# Shaping a minibinder against MsrA

A tryptophan, with its broad indole ring, stands out in this binding site on peptide methionine sulfoxide reductase MsrA, an enzyme that repairs oxidized methionine. The starting design is a helical minibinder of 74 residues. Every structure and outcome described here is a model's prediction, and none has been measured in an experiment.

Target sequence: MPEEIATLAGGCFWCTEAAFKLLRGVLEVVPGYAGGHVPHPTYEEVCTGTTGHREAVQVRFDPGVLPYADLLRYFFAVHDPTSEDRQGPDVGPQYSPAIFYHSEEQKRVAEAVMRELAPLYPKPIATKLLPFTTFYPAEAYHRDYFARHPEAPYCRFVIAPKLEKARKAFKSLLRP

Starting binder: GMTVEEKVEEAGDLLMAAIARRESLSPVERILRSLRPEVAGDPDLKRELSFLLGLSRMTREEWRRLGIDPDADQ

Structure prediction before any mutation:
Amino acid sequence: MPEEIATLAGGCFWCTEAAFKLLRGVLEVVPGYAGGHVPHPTYEEVCTGTTGHREAVQVRFDPGVLPYADLLRYFFAVHDPTSEDRQGPDVGPQYSPAIFYHSEEQKRVAEAVMRELAPLYPKPIATKLLPFTTFYPAEAYHRDYFARHPEAPYCRFVIAPKLEKARKAFKSLLRP
Amino acid sequence: GMTVEEKVEEAGDLLMAAIARRESLSPVERILRSLRPEVAGDPDLKRELSFLLGLSRMTREEWRRLGIDPDADQ
């Protein structure tokens, strides 16, 4: 009944924002920065790779429609969780995978999902499981990038194919 | 004239065509580098250009992991 918050880093937030907006039960997705030591960072500062921040999304969702475990299974499917300090062509520690848990229950569920999924990968899962502290929303011009720039190369070559795979693999979790 | 955004989109198309045809990527890499000063004031276009340069330096196996089939166009 009450809404729940998840904070997830799975590479470029243009990509993760677009992917999570497809899920039934997701009410809002906000791209931003999490886990670093610089308060109120700019995009340019995060791009230096020196702030400790990861590009992340904060997802507000209805756990009665979308259990946190299913949100996490989807999260692991839409990026490479074995990649550290990069995600595909995006190089830097800001693209490293992480789950920022908001409660002990979220931590317990994340640990269980990671154990469940680990045998599916040829390398160990690199995703860090970290306590949530602060999330800084990204600048407004980053929001809804895929929706605003569908013809941009990143959207055509990376995001759109990923969304098509998600639509095929997770039909029961997605909006009609 | 073409906008800077349109130039970046065209360079992306040229890159994908060269990949599919197994051609040298050097001419497209030169085009991408020449666009650096033109995108300097636009963070999103800077990121698009950085992405294309990164893509041009990946292996065929890495392209496949992204879902880009480098052998799709004959």

Each candidate makes one or more replacements in the running best, initially the starting binder, and is compared with it. Replacements always refer to binder residues.

## 1. p.Arg47Val/p.Glu48Met

Q: On binder helix 3, Arg47 lies against target Cys12 and Trp14, touches and hydrogen-bonds to Tyr43 and Tyr95, and forms a salt bridge with Glu55. Binder Glu48 rests on target Tyr145, Ala152 and Tyr154, hydrogen-bonding to Tyr145 and the Tyr154 backbone. Would p.Arg47Val/p.Glu48Met disrupt predicted binding?

A: Yes, predicted binding is severely disrupted, and the running best stays. The model cannot place the binder reliably. Neither new side chain can reproduce the old polar bonds, a likely cause, though the two effects cannot be separated here.

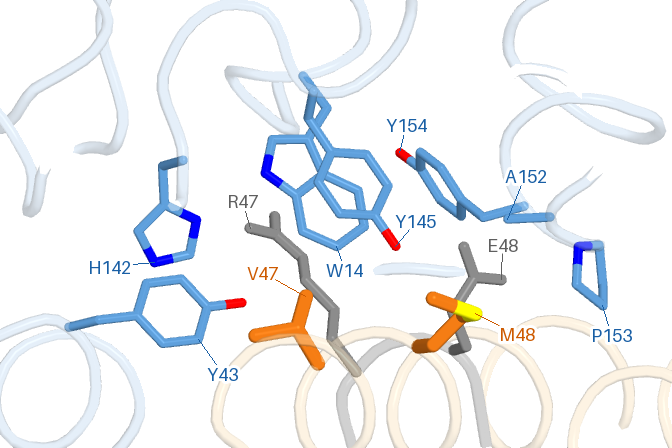
The p.Arg47Val/p.Glu48Met site near target Trp14, Tyr43, Tyr145 and Tyr154, with old side chains gray, new ones orange and target residues blue. These views use one predicted model apiece and draw its polar contacts as dashes; some don't hold up in repeat predictions, and the text doesn't count them.

## 2. p.Met16Leu

Q: Met16, on binder helix 1, leans against target Phe157. Would you expect p.Met16Leu to loosen the binder's hold?

A: No, the modelled hold is about the same, and the running best keeps methionine. Leucine also meets target Phe157, suggesting that either medium-sized hydrophobic side chain can cover this ring. Elsewhere, binder Asp44 picks up contact with target Tyr141.

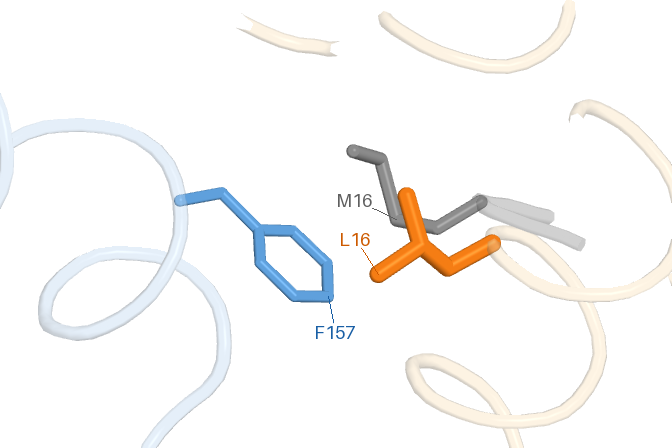
The p.Met16Leu replacement beside target Phe157.

## 3. p.Arg47Tyr/p.Glu48Phe

Q: Binder Arg47 bonds to target Tyr43, Tyr95 and Glu55, and binder Glu48 to target Tyr145 and the Tyr154 backbone. Any predicted binding penalty from p.Arg47Tyr/p.Glu48Phe?

A: Yes, a large predicted penalty, so the candidate is dropped. No dependable bound arrangement emerges. Although the site is rich in aromatic residues, rigid, uncharged rings probably cannot reach its polar groups as the original side chains do.

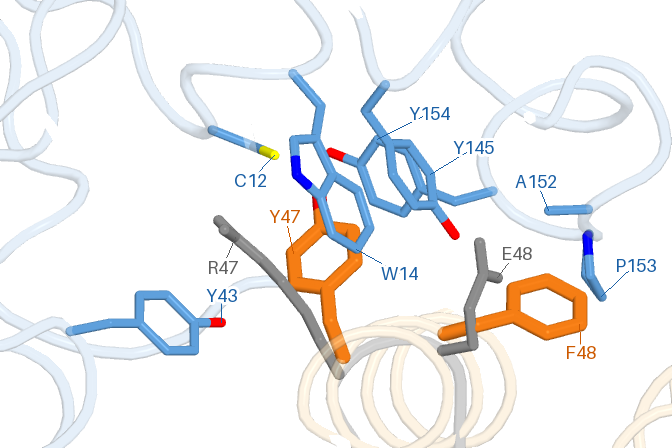
The p.Arg47Tyr/p.Glu48Phe variant laid onto the earlier design's pose, near target Trp14, Tyr43, Tyr145 and Tyr154.

## 4. p.Gly54Phe

Q: Gly54, on binder helix 3, only grazes target Pro89. Is binding predicted to be tighter or looser after p.Gly54Phe?

A: Much looser in the prediction, so glycine stays. The binder's position becomes uncertain. A plausible reading is that the helix passes too close to the target's Pro89 loop to leave room for a phenyl ring.

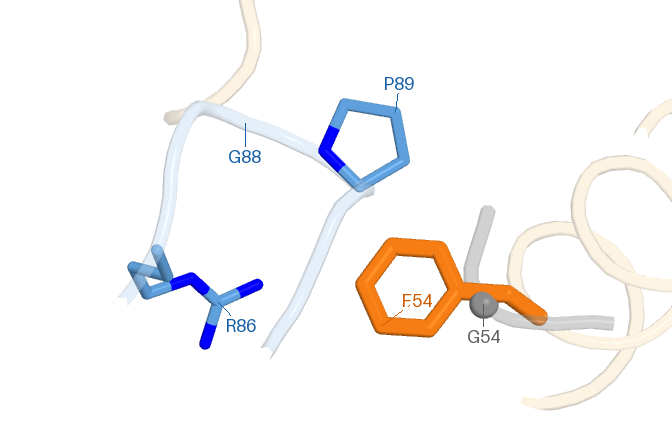
The p.Gly54Phe replacement with target Arg86, Gly88 and Pro89.

## 5. p.Met16Trp/p.Glu48Met

Q: Binder Met16 contacts target Phe157, while binder Glu48 hydrogen-bonds to target Tyr145 and the Tyr154 backbone. For p.Met16Trp/p.Glu48Met, in which direction does computed binding move, if at all?

A: Downward: computed binding deteriorates sharply, and neither replacement is kept. There is no trustworthy complex to inspect. Losing the carboxylate at binder position 48 may be enough to explain this, but tryptophan's bulk could also contribute.

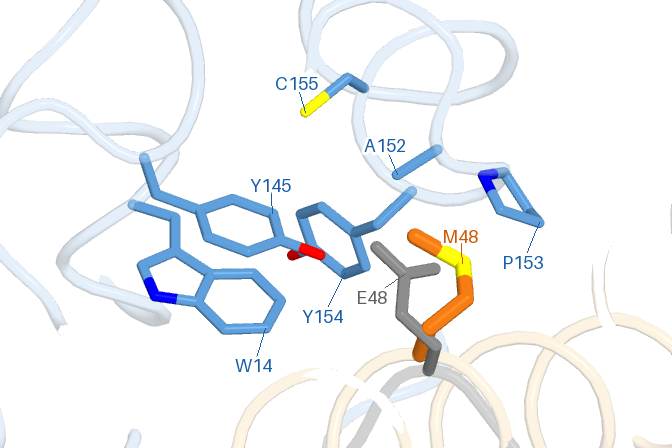
The p.Glu48Met replacement, with the variant laid onto the earlier design's pose, near target Trp14, Tyr145 and Tyr154.

## 6. p.Phe51Val

Q: Phe51, on binder helix 3, nestles among target Pro89, Pro153, Tyr154, Phe157 and Val158. Would p.Phe51Val disrupt predicted binding?

A: Yes, predicted binding suffers greatly, and phenylalanine stays. Valine reaches only Pro89 and Tyr154 of that target pocket, and binder Asp44 loses its hydrogen bond to target His142. New contacts, from binder Arg47 to target Asp90 and binder Leu55 to target Pro89, do not compensate. The short side chain probably leaves the hydrophobic pocket underfilled.

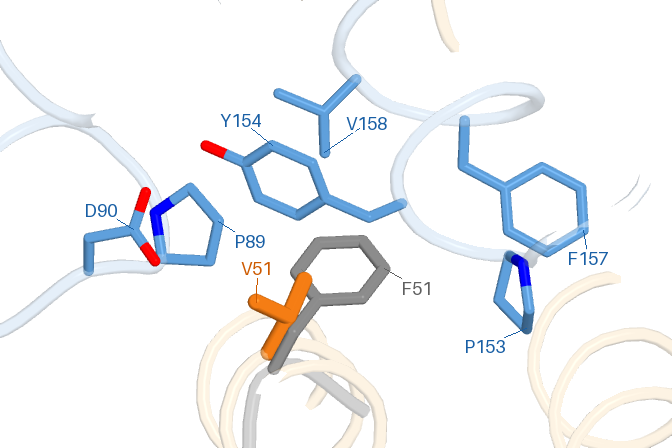
The p.Phe51Val replacement among target Pro89, Pro153, Tyr154, Phe157 and Val158.

## 7. p.Arg47Asp

Q: Binder Arg47 runs alongside target Trp14 and pairs its positive charge with target Glu55. Would you expect p.Arg47Asp to loosen the binder's hold?

A: Yes, the modelled hold loosens drastically, and the running best stands. The model finds no convincing way to seat this candidate. Aspartate is probably too short for the old hydrogen bonds, and it brings negative charge toward an acidic part of the target.

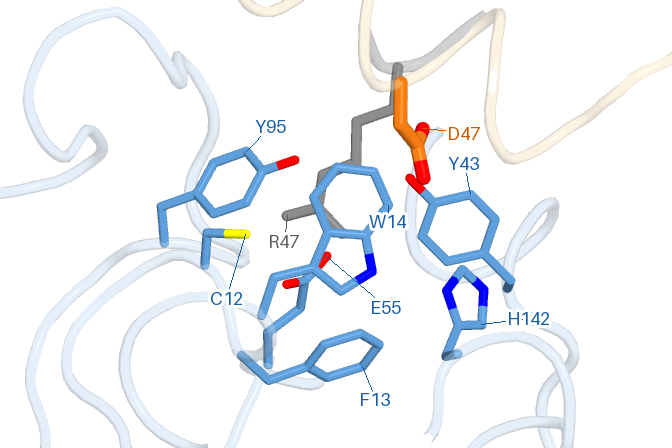
The p.Arg47Asp variant laid onto the earlier design's pose, with target Trp14, Tyr43, Glu55 and Tyr95.

## 8. p.Arg47Lys

Q: Besides its salt bridge with target Glu55, binder Arg47 contacts target Cys12, Trp14, Tyr43 and Tyr95. Any predicted binding penalty from p.Arg47Lys?

A: None; the prediction is a bonus, and this becomes the running best. Lysine still lies against target Trp14 and Tyr43, pairs with Glu55 and hydrogen-bonds to Tyr95, though the Cys12 contact and Tyr43 hydrogen bond go. Binder Asp44 gains a salt bridge with target Arg148. A long, positive side chain seems to suit the position, but the contacts do not clearly explain lysine's advantage.

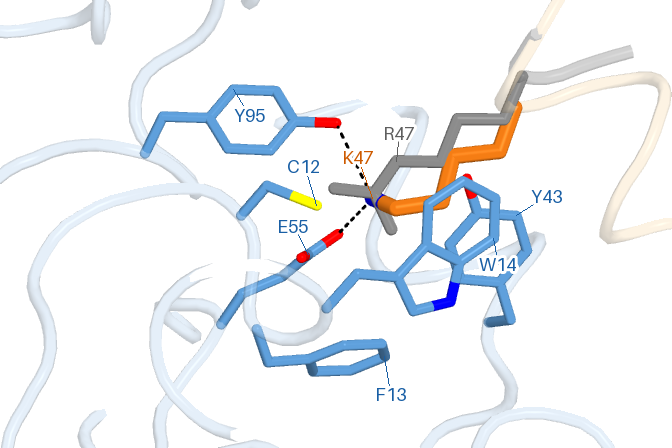
The p.Arg47Lys replacement with target Cys12, Trp14, Tyr43, Glu55 and Tyr95.

## 9. p.Glu9Gln/p.Glu62Leu

Q: Glu9, on binder helix 1, sits near the like charge of target Glu151. Glu62, on binder helix 4, brushes target Arg86. Tighter or looser predicted binding after p.Glu9Gln/p.Glu62Leu?

A: Looser, by prediction, so neither replacement carries forward. Binder Gln9 skims target Glu151, Pro153 and Arg156, while binder Leu62 makes no lasting contact. Losing a weak attraction to target Arg86 might outweigh any relief of repulsion, but neither replacement is tested alone.

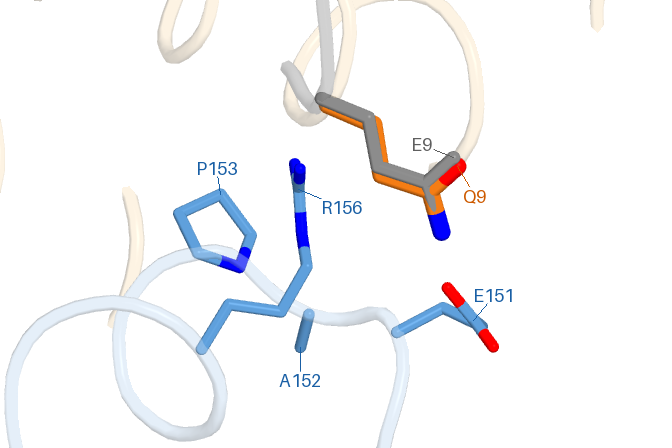
The p.Glu9Gln replacement near target Glu151, Pro153 and Arg156.

## 10. p.Glu9Ile/p.Asp44Leu

Q: Binder Glu9 still lies near target Glu151. Asp44, on binder helix 3, touches target Trp14 and Tyr145, hydrogen-bonds to His142 and pairs with Arg148. For p.Glu9Ile/p.Asp44Leu, in which direction does computed binding move, if at all?

A: Upward: computed binding improves greatly, and both replacements join Lys47 in the running best. Binder Leu44 gives up the polar bonds and settles against target Trp14, Tyr141 and Tyr145. Binder Ile9 only lightly meets target Glu151, Pro153 and Arg156. Binder Lys47 switches its salt bridge from target Glu55 to Asp90 and leaves target Tyr43, which binder Pro43 now contacts.

Leucine plausibly suits the aromatic patch better than a carboxylate, which is costly to remove from water, while isoleucine ends a charge repulsion. Either or both could account for the gain.

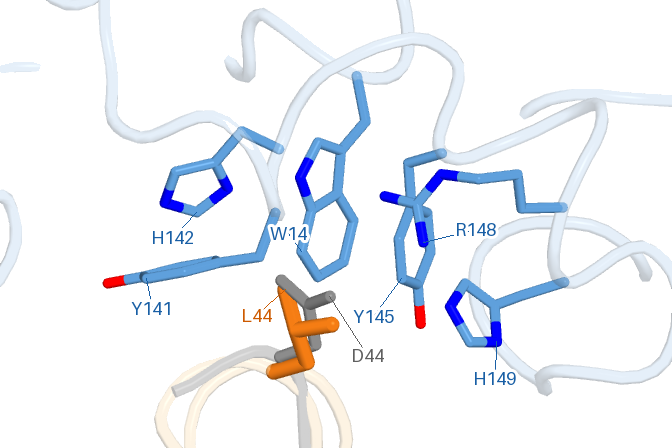
The p.Asp44Leu replacement among target Trp14, Tyr141, His142, Tyr145 and Arg148.

## 11. p.Glu48Leu

Q: Binder Glu48 rests on target Ala152 and Tyr154 and hydrogen-bonds to Tyr145 and the Tyr154 backbone. Would p.Glu48Leu disrupt predicted binding?

A: Yes, predicted binding is badly disrupted, and glutamate stays. The binder has no well-defined placement. This single replacement isolates position 48, where the hydrogen bonds appear to matter in a way that hydrophobic contact cannot make up for.

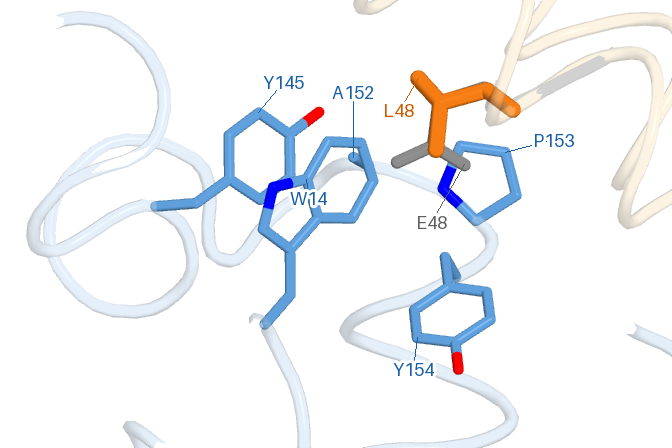
The p.Glu48Leu replacement beside target Tyr145, Ala152 and Tyr154.

## 12. p.Leu52Ala

Q: Leu52, on binder helix 3, covers target Pro153 and Phe157. Would you expect p.Leu52Ala to loosen the binder's hold?

A: Yes, the modelled hold loosens, so leucine stays. Alanine scarcely reaches target Pro153. Binder Val8 and Leu15 pick up target Pro153 and Phe157, respectively, but binder Lys47 loses its bond to target Tyr95, and binder Met58 leaves target Pro89. A methyl group probably covers too little of this hydrophobic surface.

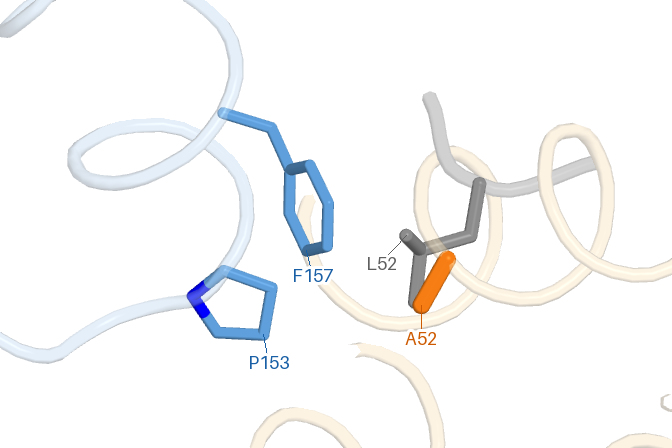
The p.Leu52Ala replacement with target Pro153 and Phe157.

## 13. p.Glu5Pro/p.Leu55Met

Q: Glu5, on binder helix 1, just reaches target His149, and Leu55, on binder helix 3, grazes target Pro89. Any predicted binding penalty from p.Glu5Pro/p.Leu55Met?

A: Essentially none is predicted, and no bonus either, so the running best is unchanged. Binder Pro5 has no persistent target contact, while binder Met55 sits against target Pro89. Both positions may be peripheral, or their effects may cancel.

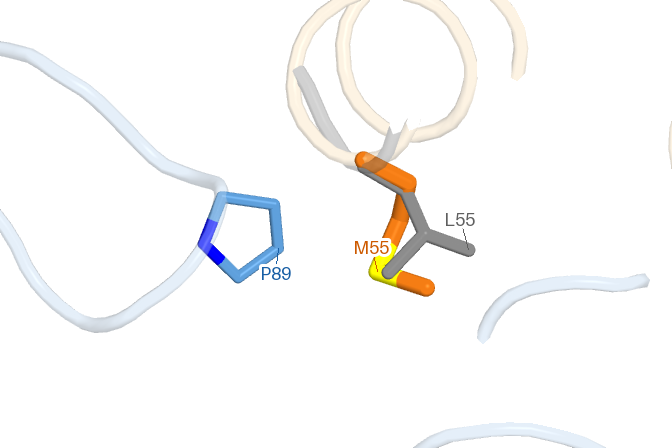
The p.Leu55Met replacement beside target Pro89.

## 14. p.Glu48Ala/p.Ile68Met

Q: Binder Glu48 links target Tyr145 and the Tyr154 backbone, while Ile68, in a binder loop, has marginal contact with target Phe157. Tighter or looser predicted binding after p.Glu48Ala/p.Ile68Met?

A: Far looser in the model, and the candidate is set aside. The complex is too uncertain to show new contacts. Alanine's inability to make glutamate's hydrogen bonds is the likelier cause, given candidate 11, although an effect of binder Met68 cannot be excluded.

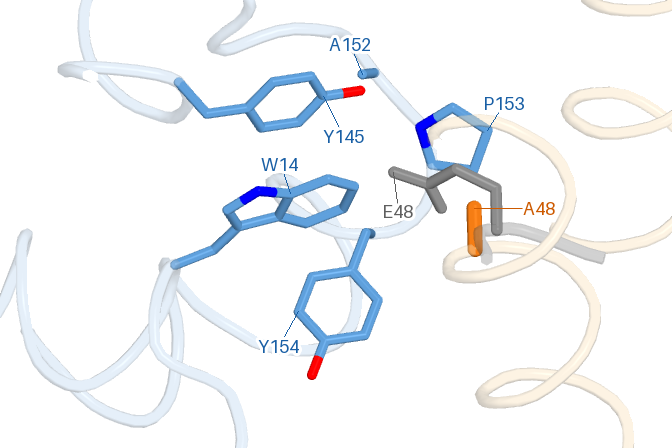
The p.Glu48Ala replacement near target Tyr145, Ala152 and Tyr154.

## 15. p.Lys46Ala/p.Glu48Pro

Q: Lys46, on binder helix 3, makes no regular target contact, whereas binder Glu48 bonds to target Tyr145 and the Tyr154 backbone. For p.Lys46Ala/p.Glu48Pro, in which direction does computed binding move, if at all?

A: Downward: computed binding deteriorates steeply, and the running best stays. Binder Ala46 likewise finds no steady partner, and binder Pro48 touches target Trp14 without making the former hydrogen bonds. Their loss probably dominates, and proline may also distort the helix, though the pair is only tested together.

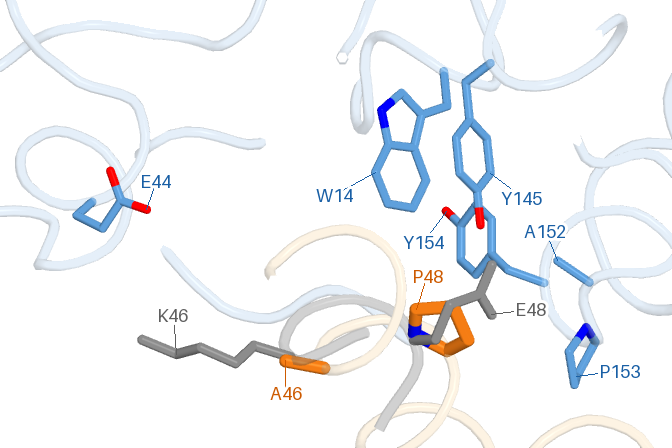
The p.Lys46Ala/p.Glu48Pro replacements with target Trp14, Tyr145 and Tyr154.

## The resulting design

The overall best is candidate 10, which carries p.Glu9Ile/p.Asp44Leu/p.Arg47Lys relative to the start. Its predicted binding is far better than the starting binder's, and its interface is modelled with confidence.

Final binder: GMTVEEKVIEAGDLLMAAIARRESLSPVERILRSLRPEVAGDPLLKKELSFLLGLSRMTREEWRRLGIDPDADQ

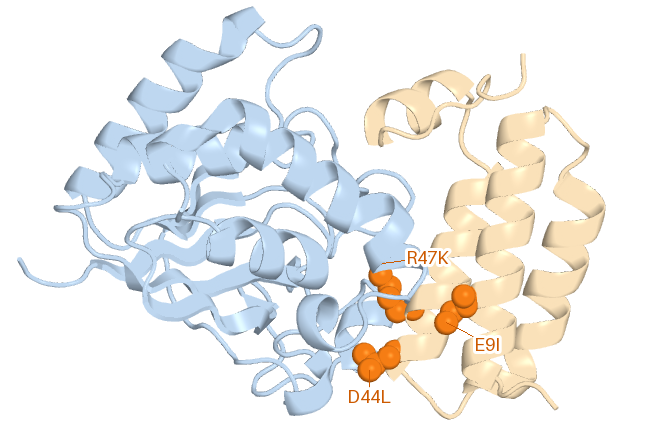
The whole final complex, with the target pale blue, the binder pale orange and the side chains that differ from the start as orange spheres.

## What MsrA wants from a binder

The predictions favor an interface carried by binder helix 3. At position 47 they favor a long, positive side chain, lysine over arginine, lying against target Trp14 and reaching Tyr95 and a nearby carboxylate. At binder position 48 they favor glutamate, hydrogen-bonded to target Tyr145 and the Tyr154 backbone. Every candidate that replaces it fares far worse.

Around this polar pair, the predictions favor hydrophobic coverage. Binder Phe51 fills the pocket between target Pro89 and the helix bearing Phe157, and binder Leu52 covers target Pro153 and Phe157. Binder Leu44, against the target's aromatic patch, is favored together with Ile9, which removes a negative charge near target Glu151. Methionine and leucine serve about equally at binder position 16.

The changes to avoid in the binder, according to the predictions, are a negative charge at 47, a nonpolar residue at 48, smaller side chains at 51 or 52, and a bulky ring in place of Gly54.